A histidine, set in a helix among alanines and valines, marked the binding site on 2-hydroxy-3-oxopropionate reductase from Paenibacillus. Beside it lay strands bearing hydrophobic side chains and a lysine. The binder was a 123-residue nanobody. All structures and binding changes described here were computed, and none was measured in the laboratory.

Target sequence: MKKIGFIGLGTMGAPMASNLLKAGYQVTVYNRTASKCNPLVEEGASQANTPKEAAAGQDTVITMVSNDDSIRSVFYGTDGLQESLQSGMTVIDCSTISPDLVKELAISIQAVGAKFLDAPVTGSKPAAVDGTLVFMVGGEAAVIKAQSDLFETLGKKVLPMGPNGSGAVAKLAHNTVVGINNIALAEASP

Starting nanobody: QVQLVESGGGLVQAGGSLRLSCAASGSSFLPLYQGWYRQAPGKERELVAAITILGIINYADSVKGRFTISRDNAKNTVYLQMNSLKPEDTAVYYCNFDIVDASSSDGSIYDYWGKGTPVTVSS

Predicted starting complex, target first:
Amino acid sequence: MKKIGFIGLGTMGAPMASNLLKAGYQVTVYNRTASKCNPLVEEGASQANTPKEAAAGQDTVITMVSNDDSIRSVFYGTDGLQESLQSGMTVIDCSTISPDLVKELAISIQAVGAKFLDAPVTGSKPAAVDGTLVFMVGGEAAVIKAQSDLFETLGKKVLPMGPNGSGAVAKLAHNTVVGINNIALAEASP
Amino acid sequence: QVQLVESGGGLVQAGGSLRLSCAASGSSFLPLYQGWYRQAPGKERELVAAITILGIINYADSVKGRFTISRDNAKNTVYLQMNSLKPEDTAVYYCNFDIVDASSSDGSIYDYWGKGTPVTVSS
Repeated sequence: MKKIGFIGLGTMGAPMASNLLKAGYQVTVYNRTASKCNPLVEEGASQANTPKEAAAGQDTVITMVSNDDSIRSVFYGTDGLQESLQSGMTVIDCSTISPDLVKELAISIQAVGAKFLDAPVTGSKPAAVDGTLVFMVGGEAAVIKAQSDLFETLGKKVLPMGPNGSGAVAKLAHNTVVGINNIALAEASP
Repeated sequence: QVQLVESGGGLVQAGGSLRLSCAASGSSFLPLYQGWYRQAPGKERELVAAITILGIINYADSVKGRFTISRDNAKNTVYLQMNSLKPEDTAVYYCNFDIVDASSSDGSIYDYWGKGTPVTVSS
């Protein structure tokens, strides 16, 4: 029975955490706005008061937050998840953050013997709800394979992109194409 | 809509070589992940070789040193050069593209598969 710490319960994170609960994982949730945890607690989640508590004793810690500053806060801040990292844990960051920060996190996580995957997603809220996200993953192939059940719960496909940082770069390339498409549609309108 | 067409399969003696091609046609798209898979009778489909948008290449252990994946982005074509073929390489070979469709505004990733090209390696 796998224990999951889930940090970040926004538009995408909340349905992701809900799917893990429905699949029978033991999920501990944390969100900066504590009331966002309430629906997941009603579904059977435990609630943490800090990222450190959310990560303590977990097999896997998942982060799904908004930007580089948010990741730095949950990782390195007071009572940050870094304080609970141990050898044998895996951290999976699904946030959209800079490749430079991903590489920094990889170094910090590896220093304590934990494993790291940068695994940004594509899909909208319905895909998060339906468990049909696509993950663009940077990290070791063996670590990705070890998390197959988790990825199958949350999504329909895992695209291994290369070493840590490669998922973040792939997400930037993806976002650039989406931005160009939206600009082209706007310019075609009279 | 993207269509993938494989070519280059056939019958070859052990130790021989084949070159598979997979040409993509259709709307503009960004390929994030392009690969070759194979399925022998009674077995599950398995990855043979893949190349990512970053140019990072992964090979199955069973083909390392014998097979080479390459691509020509201008032609939207992916190749698999298969050297030193063994009877164990006998399978139907499928190409797969995972793409961001240029006509999509929501950023969805779609996977497309060719119909497959049979490869038979005789002893």

Residues are numbered sequentially along each chain, without an antibody scheme. At the start, the nanobody's CDR1 touched both helix and strand, CDR2 lay along the target from Met161 to Val169, and CDR3 reached from the target's Lys157 past His174 to Asn181. Each mutant was made from the working design, the best so far, and compared with it.

## L54Y and G107S

Combining L54Y in CDR2 with G107S in CDR3 lowered predicted affinity. The binder's Leu54 had rested on the target's Ser166 and Val169, and the backbone of its Gly107 had hydrogen-bonded to the target's Thr122 and His174. The mutant could not be placed reliably. Either larger side chain may have crowded the interface.

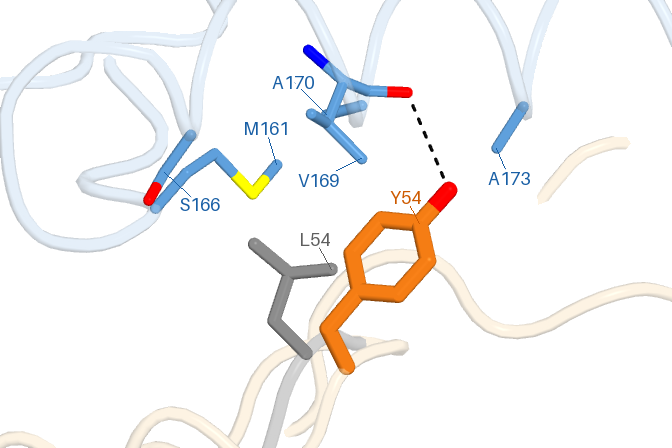
L54Y near the target's Met161, Ser166 and Val169, with the old side chain gray, the new one orange and target residues blue. Throughout, dashed lines are the polar contacts of just the one model drawn; a bond that most other predictions lack is treated as absent in the text.

## L30M

With L30M in CDR1, predicted affinity was essentially unchanged. Leucine had lain against the target's Ala173 and Val177, whereas methionine retained only Val177. A flexible hydrophobic chain apparently served this helical surface about as well. The working design kept leucine.

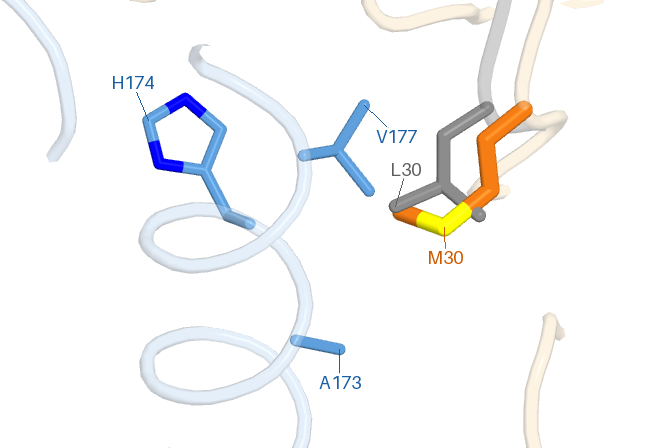
L30M beside the target's Ala173, His174 and Val177.

## S104G

The CDR3 swap S104G made no appreciable difference to predicted affinity and was not adopted. Glycine preserved the hydrogen bond to the target's Asn181. Because that bond came from the binder's backbone, the serine hydroxyl was probably dispensable.

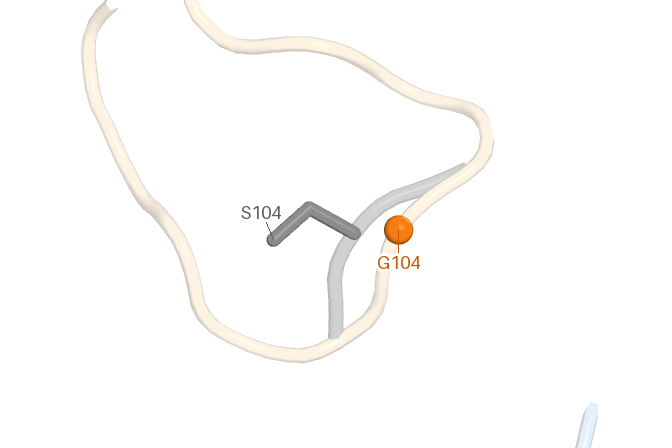
S104G, with no target residue close enough to be drawn.

## I109L and D111N

A mutant carrying I109L and D111N in CDR3 was expected to bind about as well as the working design, which stayed in place. The binder's Leu109 kept the target's Thr122 and Val134 but lost the contacts isoleucine had made with Met136, Leu159 and His174. Neutral asparagine gave up the salt bridge to the target's Lys157, and the binder's Gly107 lost its bond to Thr122. The contacts did not explain why these losses cost so little.

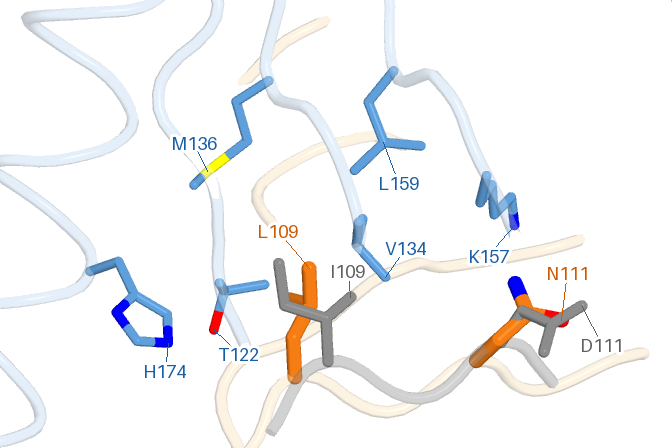
I109L and D111N among the target's Thr122, Val134, Met136, Lys157, Leu159 and His174.

## L30Q, Y33E and I56G

Together, L30Q and Y33E in CDR1 and I56G in CDR2 gave a weaker predicted binder. The original side chains had covered the target's Ala173 and Val177, Leu159 and Pro160, and Gly162, respectively. No dependable binding pose emerged. Replacing them with polar groups or glycine plausibly removed too much hydrophobic packing, although no single swap could be blamed.

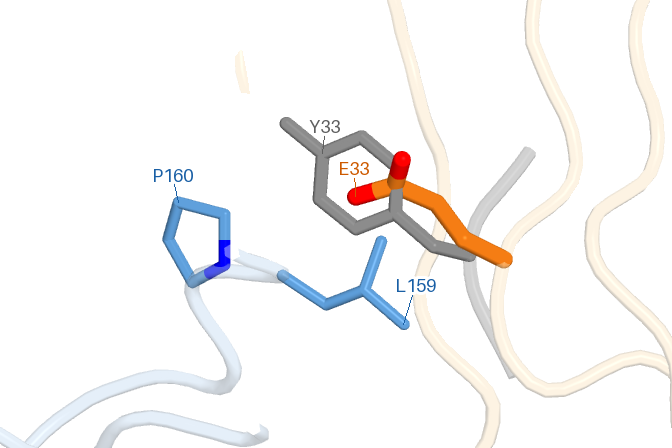
Y33E beside the target's Leu159 and Pro160.

## L54M, D98L and I109V

Predicted affinity held level with L54M in CDR2 plus D98L and I109V in CDR3. The binder's Met54 left the target's Ser166, kept Val169 and reached Met161 and Ala170. Its Leu98 could not form a salt bridge with the target's Lys157, but still touched that residue and Leu159 and added Val134. Its smaller Val109 retained only the target's Thr122 and His174.

The binder also shifted: its Tyr33 moved from the target's Pro160 to Lys157, and its Thr52 gained contact with Leu159 and a hydrogen bond to the Pro160 backbone. Gains may have offset losses. None of the swaps was kept.

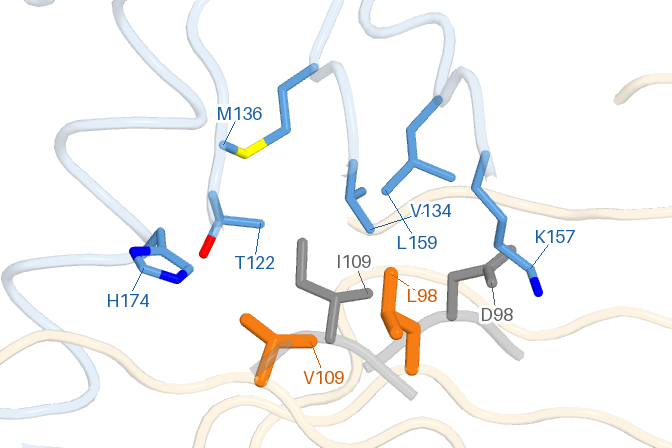
I109V and D98L near the target's Thr122, Val134, Lys157, Leu159 and His174.

## I109R and D111I

Predicted affinity fell sharply with the CDR3 pair I109R and D111I, and the complex could not be modelled with confidence. The binder's Ile109 had occupied a largely hydrophobic patch including the target's Val134, Met136 and Leu159, while its Asp111 had paired with the target's Lys157. That salt bridge had been lost harmlessly with D111N, so a long, positive arginine in the patch was the likelier problem, though it was not tested alone.

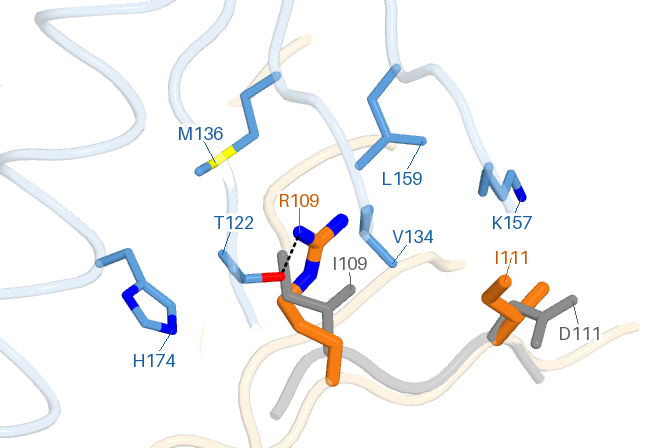
I109R and D111I near the target's Val134, Met136, Lys157 and Leu159.

## L30F

The CDR1 swap L30F raised predicted affinity and was carried into the working design. Phenylalanine lay against the target's Val177, without leucine's contact to Ala173. In CDR3, the binder's Asp101 gained a backbone hydrogen bond to the target's Asn181, while its Val100 left His174. Methionine had touched the same valine without benefit, suggesting that the broad, rigid ring fitted the helix better.

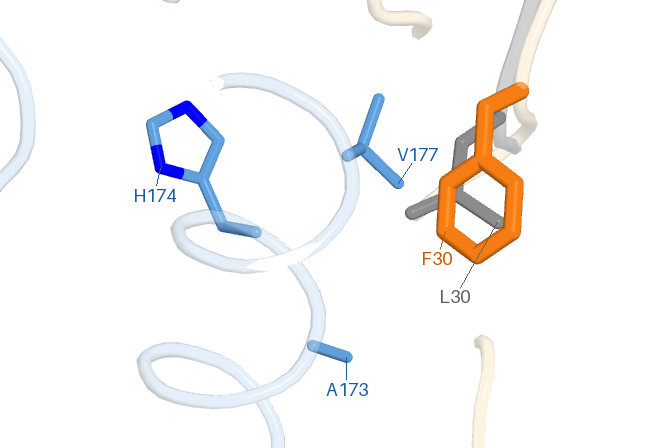
L30F beside the target's Ala173, His174 and Val177.

## S105G

With S105G in CDR3, the nanobody was expected to be a weaker binder, so serine stayed. Its backbone had hydrogen-bonded to the target's Asn182, whereas glycine only grazed Asn182 and Leu185. The binder's Asp101 and Ser104 also lost their backbone bonds to the target's Asn181, although its Val100 regained His174. Glycine's flexibility may have loosened this stretch of the loop.

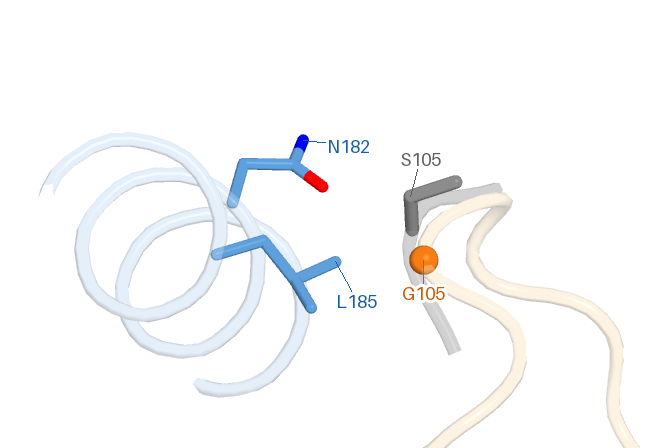
S105G near the target's Asn182 and Leu185.

## T52N and A102L

Predicted affinity was higher with T52N in CDR2 and A102L in CDR3, and both entered the working design. Asparagine kept threonine's contact with the target's Met161 and added hydrogen bonds to the backbone of Pro160 and Met161, a natural partner for an amide. Where alanine had only brushed the target's Asn181, leucine lay against it and bonded to it through the backbone. The binder's Asp101 lost its own bond to that residue, and its Val100 left the target's Val177. Either swap could have supplied the gain.

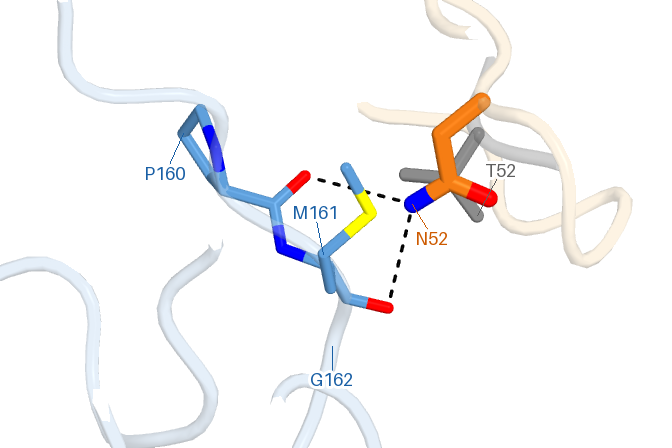
T52N beside the target's Pro160, Met161 and Gly162.

## Y33S, L54Y and I56L

A much weaker binder was predicted when Y33S in CDR1 accompanied L54Y and I56L in CDR2. The binder's Tyr33 had covered the target's Leu159 and Pro160, its Leu54 had met Ser166, Val169 and Ala170, and its Ile56 had rested on Gly162. The mutant found no reliable position. Losing the ring at 33 and adding one at 54 were both plausible causes, as each had featured in an earlier decline.

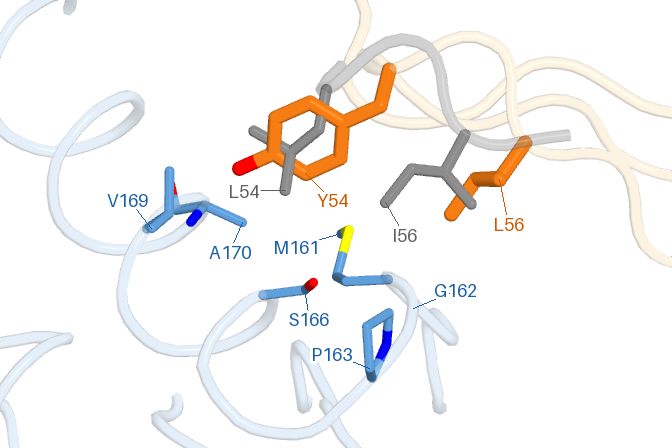
L54Y and I56L near the target's Gly162, Ser166, Val169 and Ala170.

## I53L, I57L and S104L

The mutant with I53L and I57L in CDR2 and S104L in CDR3 was expected to be a stronger binder and became the working design. The binder's Leu53 settled against the target's Met161 and Ala170, which isoleucine had only skimmed, perhaps because leucine branches farther from the backbone. Position 57 made no consistent target contact before or after. The binder's Leu104 kept the backbone bond to the target's Asn181, while its Ser105 lost the bond to Asn182. Position 53 offered the clearest explanation, but its effect was not isolated.

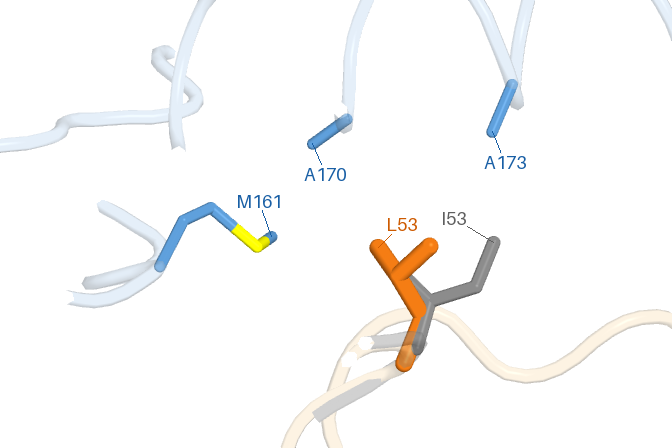
I53L beside the target's Met161, Ala170 and Ala173.

## F30M, L54V and G107I

Introducing F30M, L54V and G107I, one in each CDR, greatly lowered predicted affinity and left the pose uncertain. The binder's Phe30 had met the target's Val177, its Leu54 had met Ser166 and Val169, and its Gly107 backbone had bonded to His174. Both mutants that replaced this glycine fared poorly, hinting at little room for a side chain. Loss of the ring at 30 or the shorter valine at 54 could also have contributed.

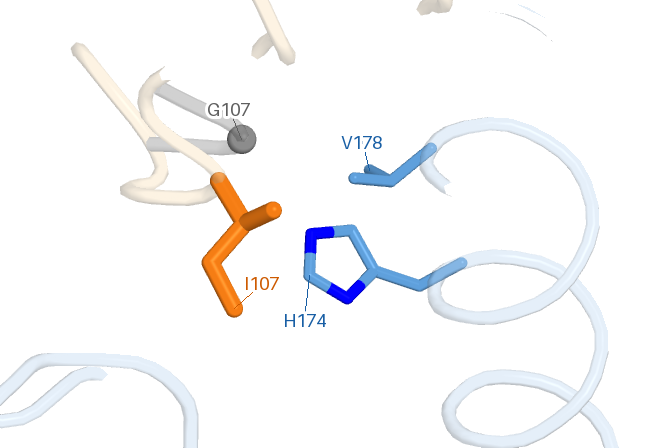
G107I near the target's His174 and Val178.

## N58T and S103Y

N58T in CDR2 with S103Y in CDR3 reduced predicted affinity. The original residues had only marginal contact with the target's Pro160 and Leu185, respectively, and neither replacement engaged the target consistently. Elsewhere, the binder's Leu32 and Ile109 lost the target's His174, and its Ile56 lost Gly162. These peripheral swaps therefore seemed to act indirectly, perhaps by altering loop shape.

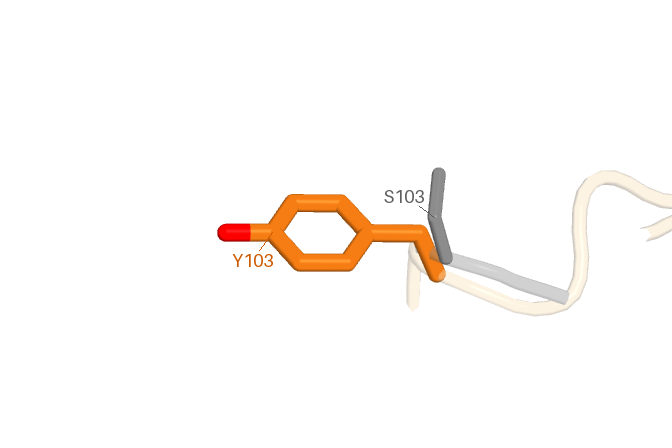
S103Y, with no target residue near enough to be drawn.

## F30I, N52P and L102R

Predicted affinity was far lower for F30I, N52P and L102R, spread across the three CDRs. Isoleucine still touched the target's Val177. Proline, which cannot donate a hydrogen bond, lost asparagine's bonds to the target's Pro160 and Met161. Arginine gave up leucine's packing and backbone bond at the target's Asn181.

The binder's Leu53 also left the target's Met161 and Ala170, its Leu54 traded Ser166 for Ala173, and its Val100 regained Val177. Simultaneous losses in CDR2 and CDR3 probably outweighed these new contacts.

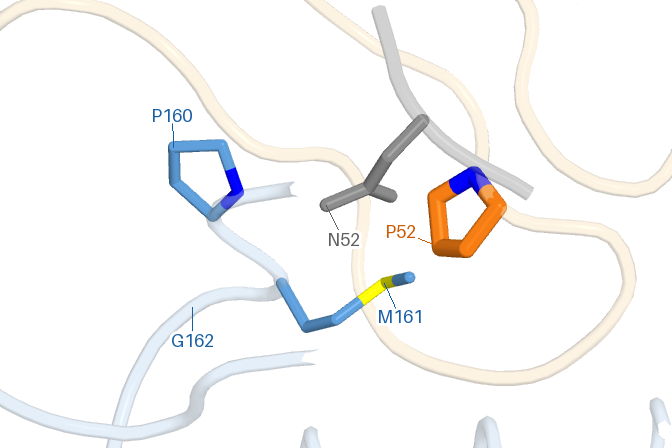
N52P beside the target's Pro160, Met161 and Gly162.

## F30L, L53F and S105G

The combination of F30L in CDR1, L53F in CDR2 and S105G in CDR3 was expected to bind much more weakly. The binder's Leu30 kept the target's Val177, its Phe53 added Ala173 to Met161 and Ala170, and its Gly105 gained a backbone bond to Asn182. However, the binder's Leu32 and Ile109 both lost the target's His174. Leucine at 30 and glycine at 105 had each been the poorer choice in single swaps, so the ring at 53 was not necessarily responsible.

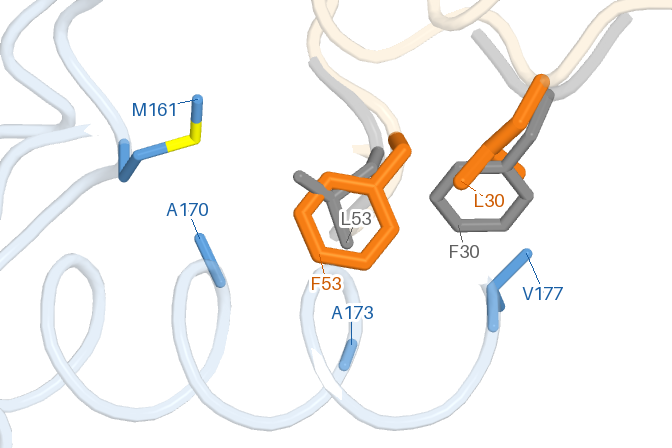
L53F and F30L near the target's Met161, Ala170, Ala173 and Val177.

## F30I

On its own, F30I in CDR1 lowered predicted affinity. Isoleucine touched the target's Val177 as phenylalanine had, but the binder's Leu53 lost the target's Met161. The smaller, branched side chain may have supported the neighbouring loop less well than the ring.

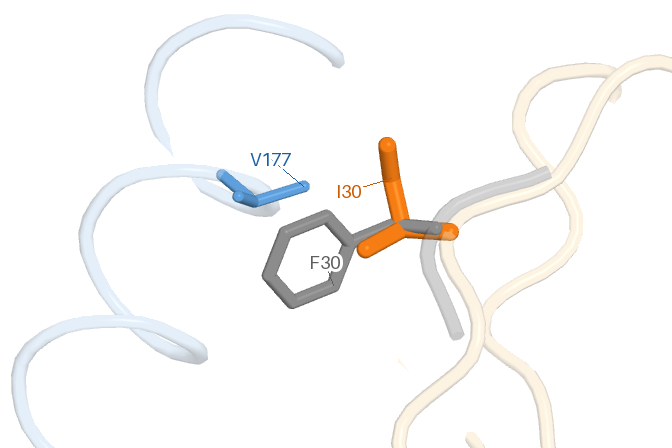
F30I beside the target's Val177.

## The final design and the site's preferences

The best design carried L30F, T52N, I53L, I57L, A102L and S104L. Its predicted affinity was much higher than that of the starting nanobody, and its interface was modelled with confidence.

Final nanobody: QVQLVESGGGLVQAGGSLRLSCAASGSSFFPLYQGWYRQAPGKERELVAAINLLGILNYADSVKGRFTISRDNAKNTVYLQMNSLKPEDTAVYYCNFDIVDLSLSDGSIYDYWGKGTPVTVSS

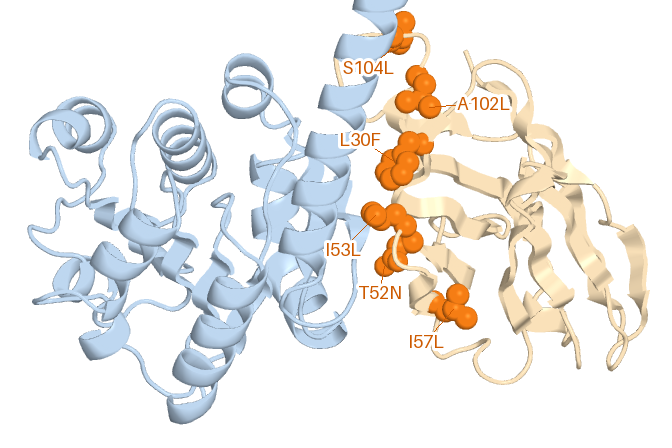
The whole final complex, with the target pale blue, the binder pale orange and side chains that differ from the start shown as orange spheres.

The predictions favored hydrophobic cover of the target's helix and strands. The best-isolated preference was phenylalanine at binder position 30, against the target's Val177. The favored design also placed Leu53 on the target's Met161 and Ala170, Leu54 on Ser166 and Val169, Tyr33 on Leu159 and Pro160, and Ile56 on Gly162. The binder's Leu32 and Ile109 met the target's His174. Methionine at 54 and leucine or valine at 109 were tolerated within combined swaps.

Polar contacts in the favored design mostly involved backbone. The binder's Asn52 amide bonded to the target's main chain at Pro160 and Met161, while the backbones of its Leu102 and Leu104 held the target's Asn181 and that of its Gly107 held His174. The binder's Asp98 and Asn96 engaged the target's Lys157, although a salt bridge from either 98 or 111 could be given up in otherwise altered mutants.

The predictions argued most directly against isoleucine at binder position 30 and glycine at 105. On the weaker evidence of combined swaps, they also disfavored replacing Tyr33 with smaller polar residues, adding a side chain at 107, or placing proline at 52, tyrosine at 54 or arginine at 102 or 109.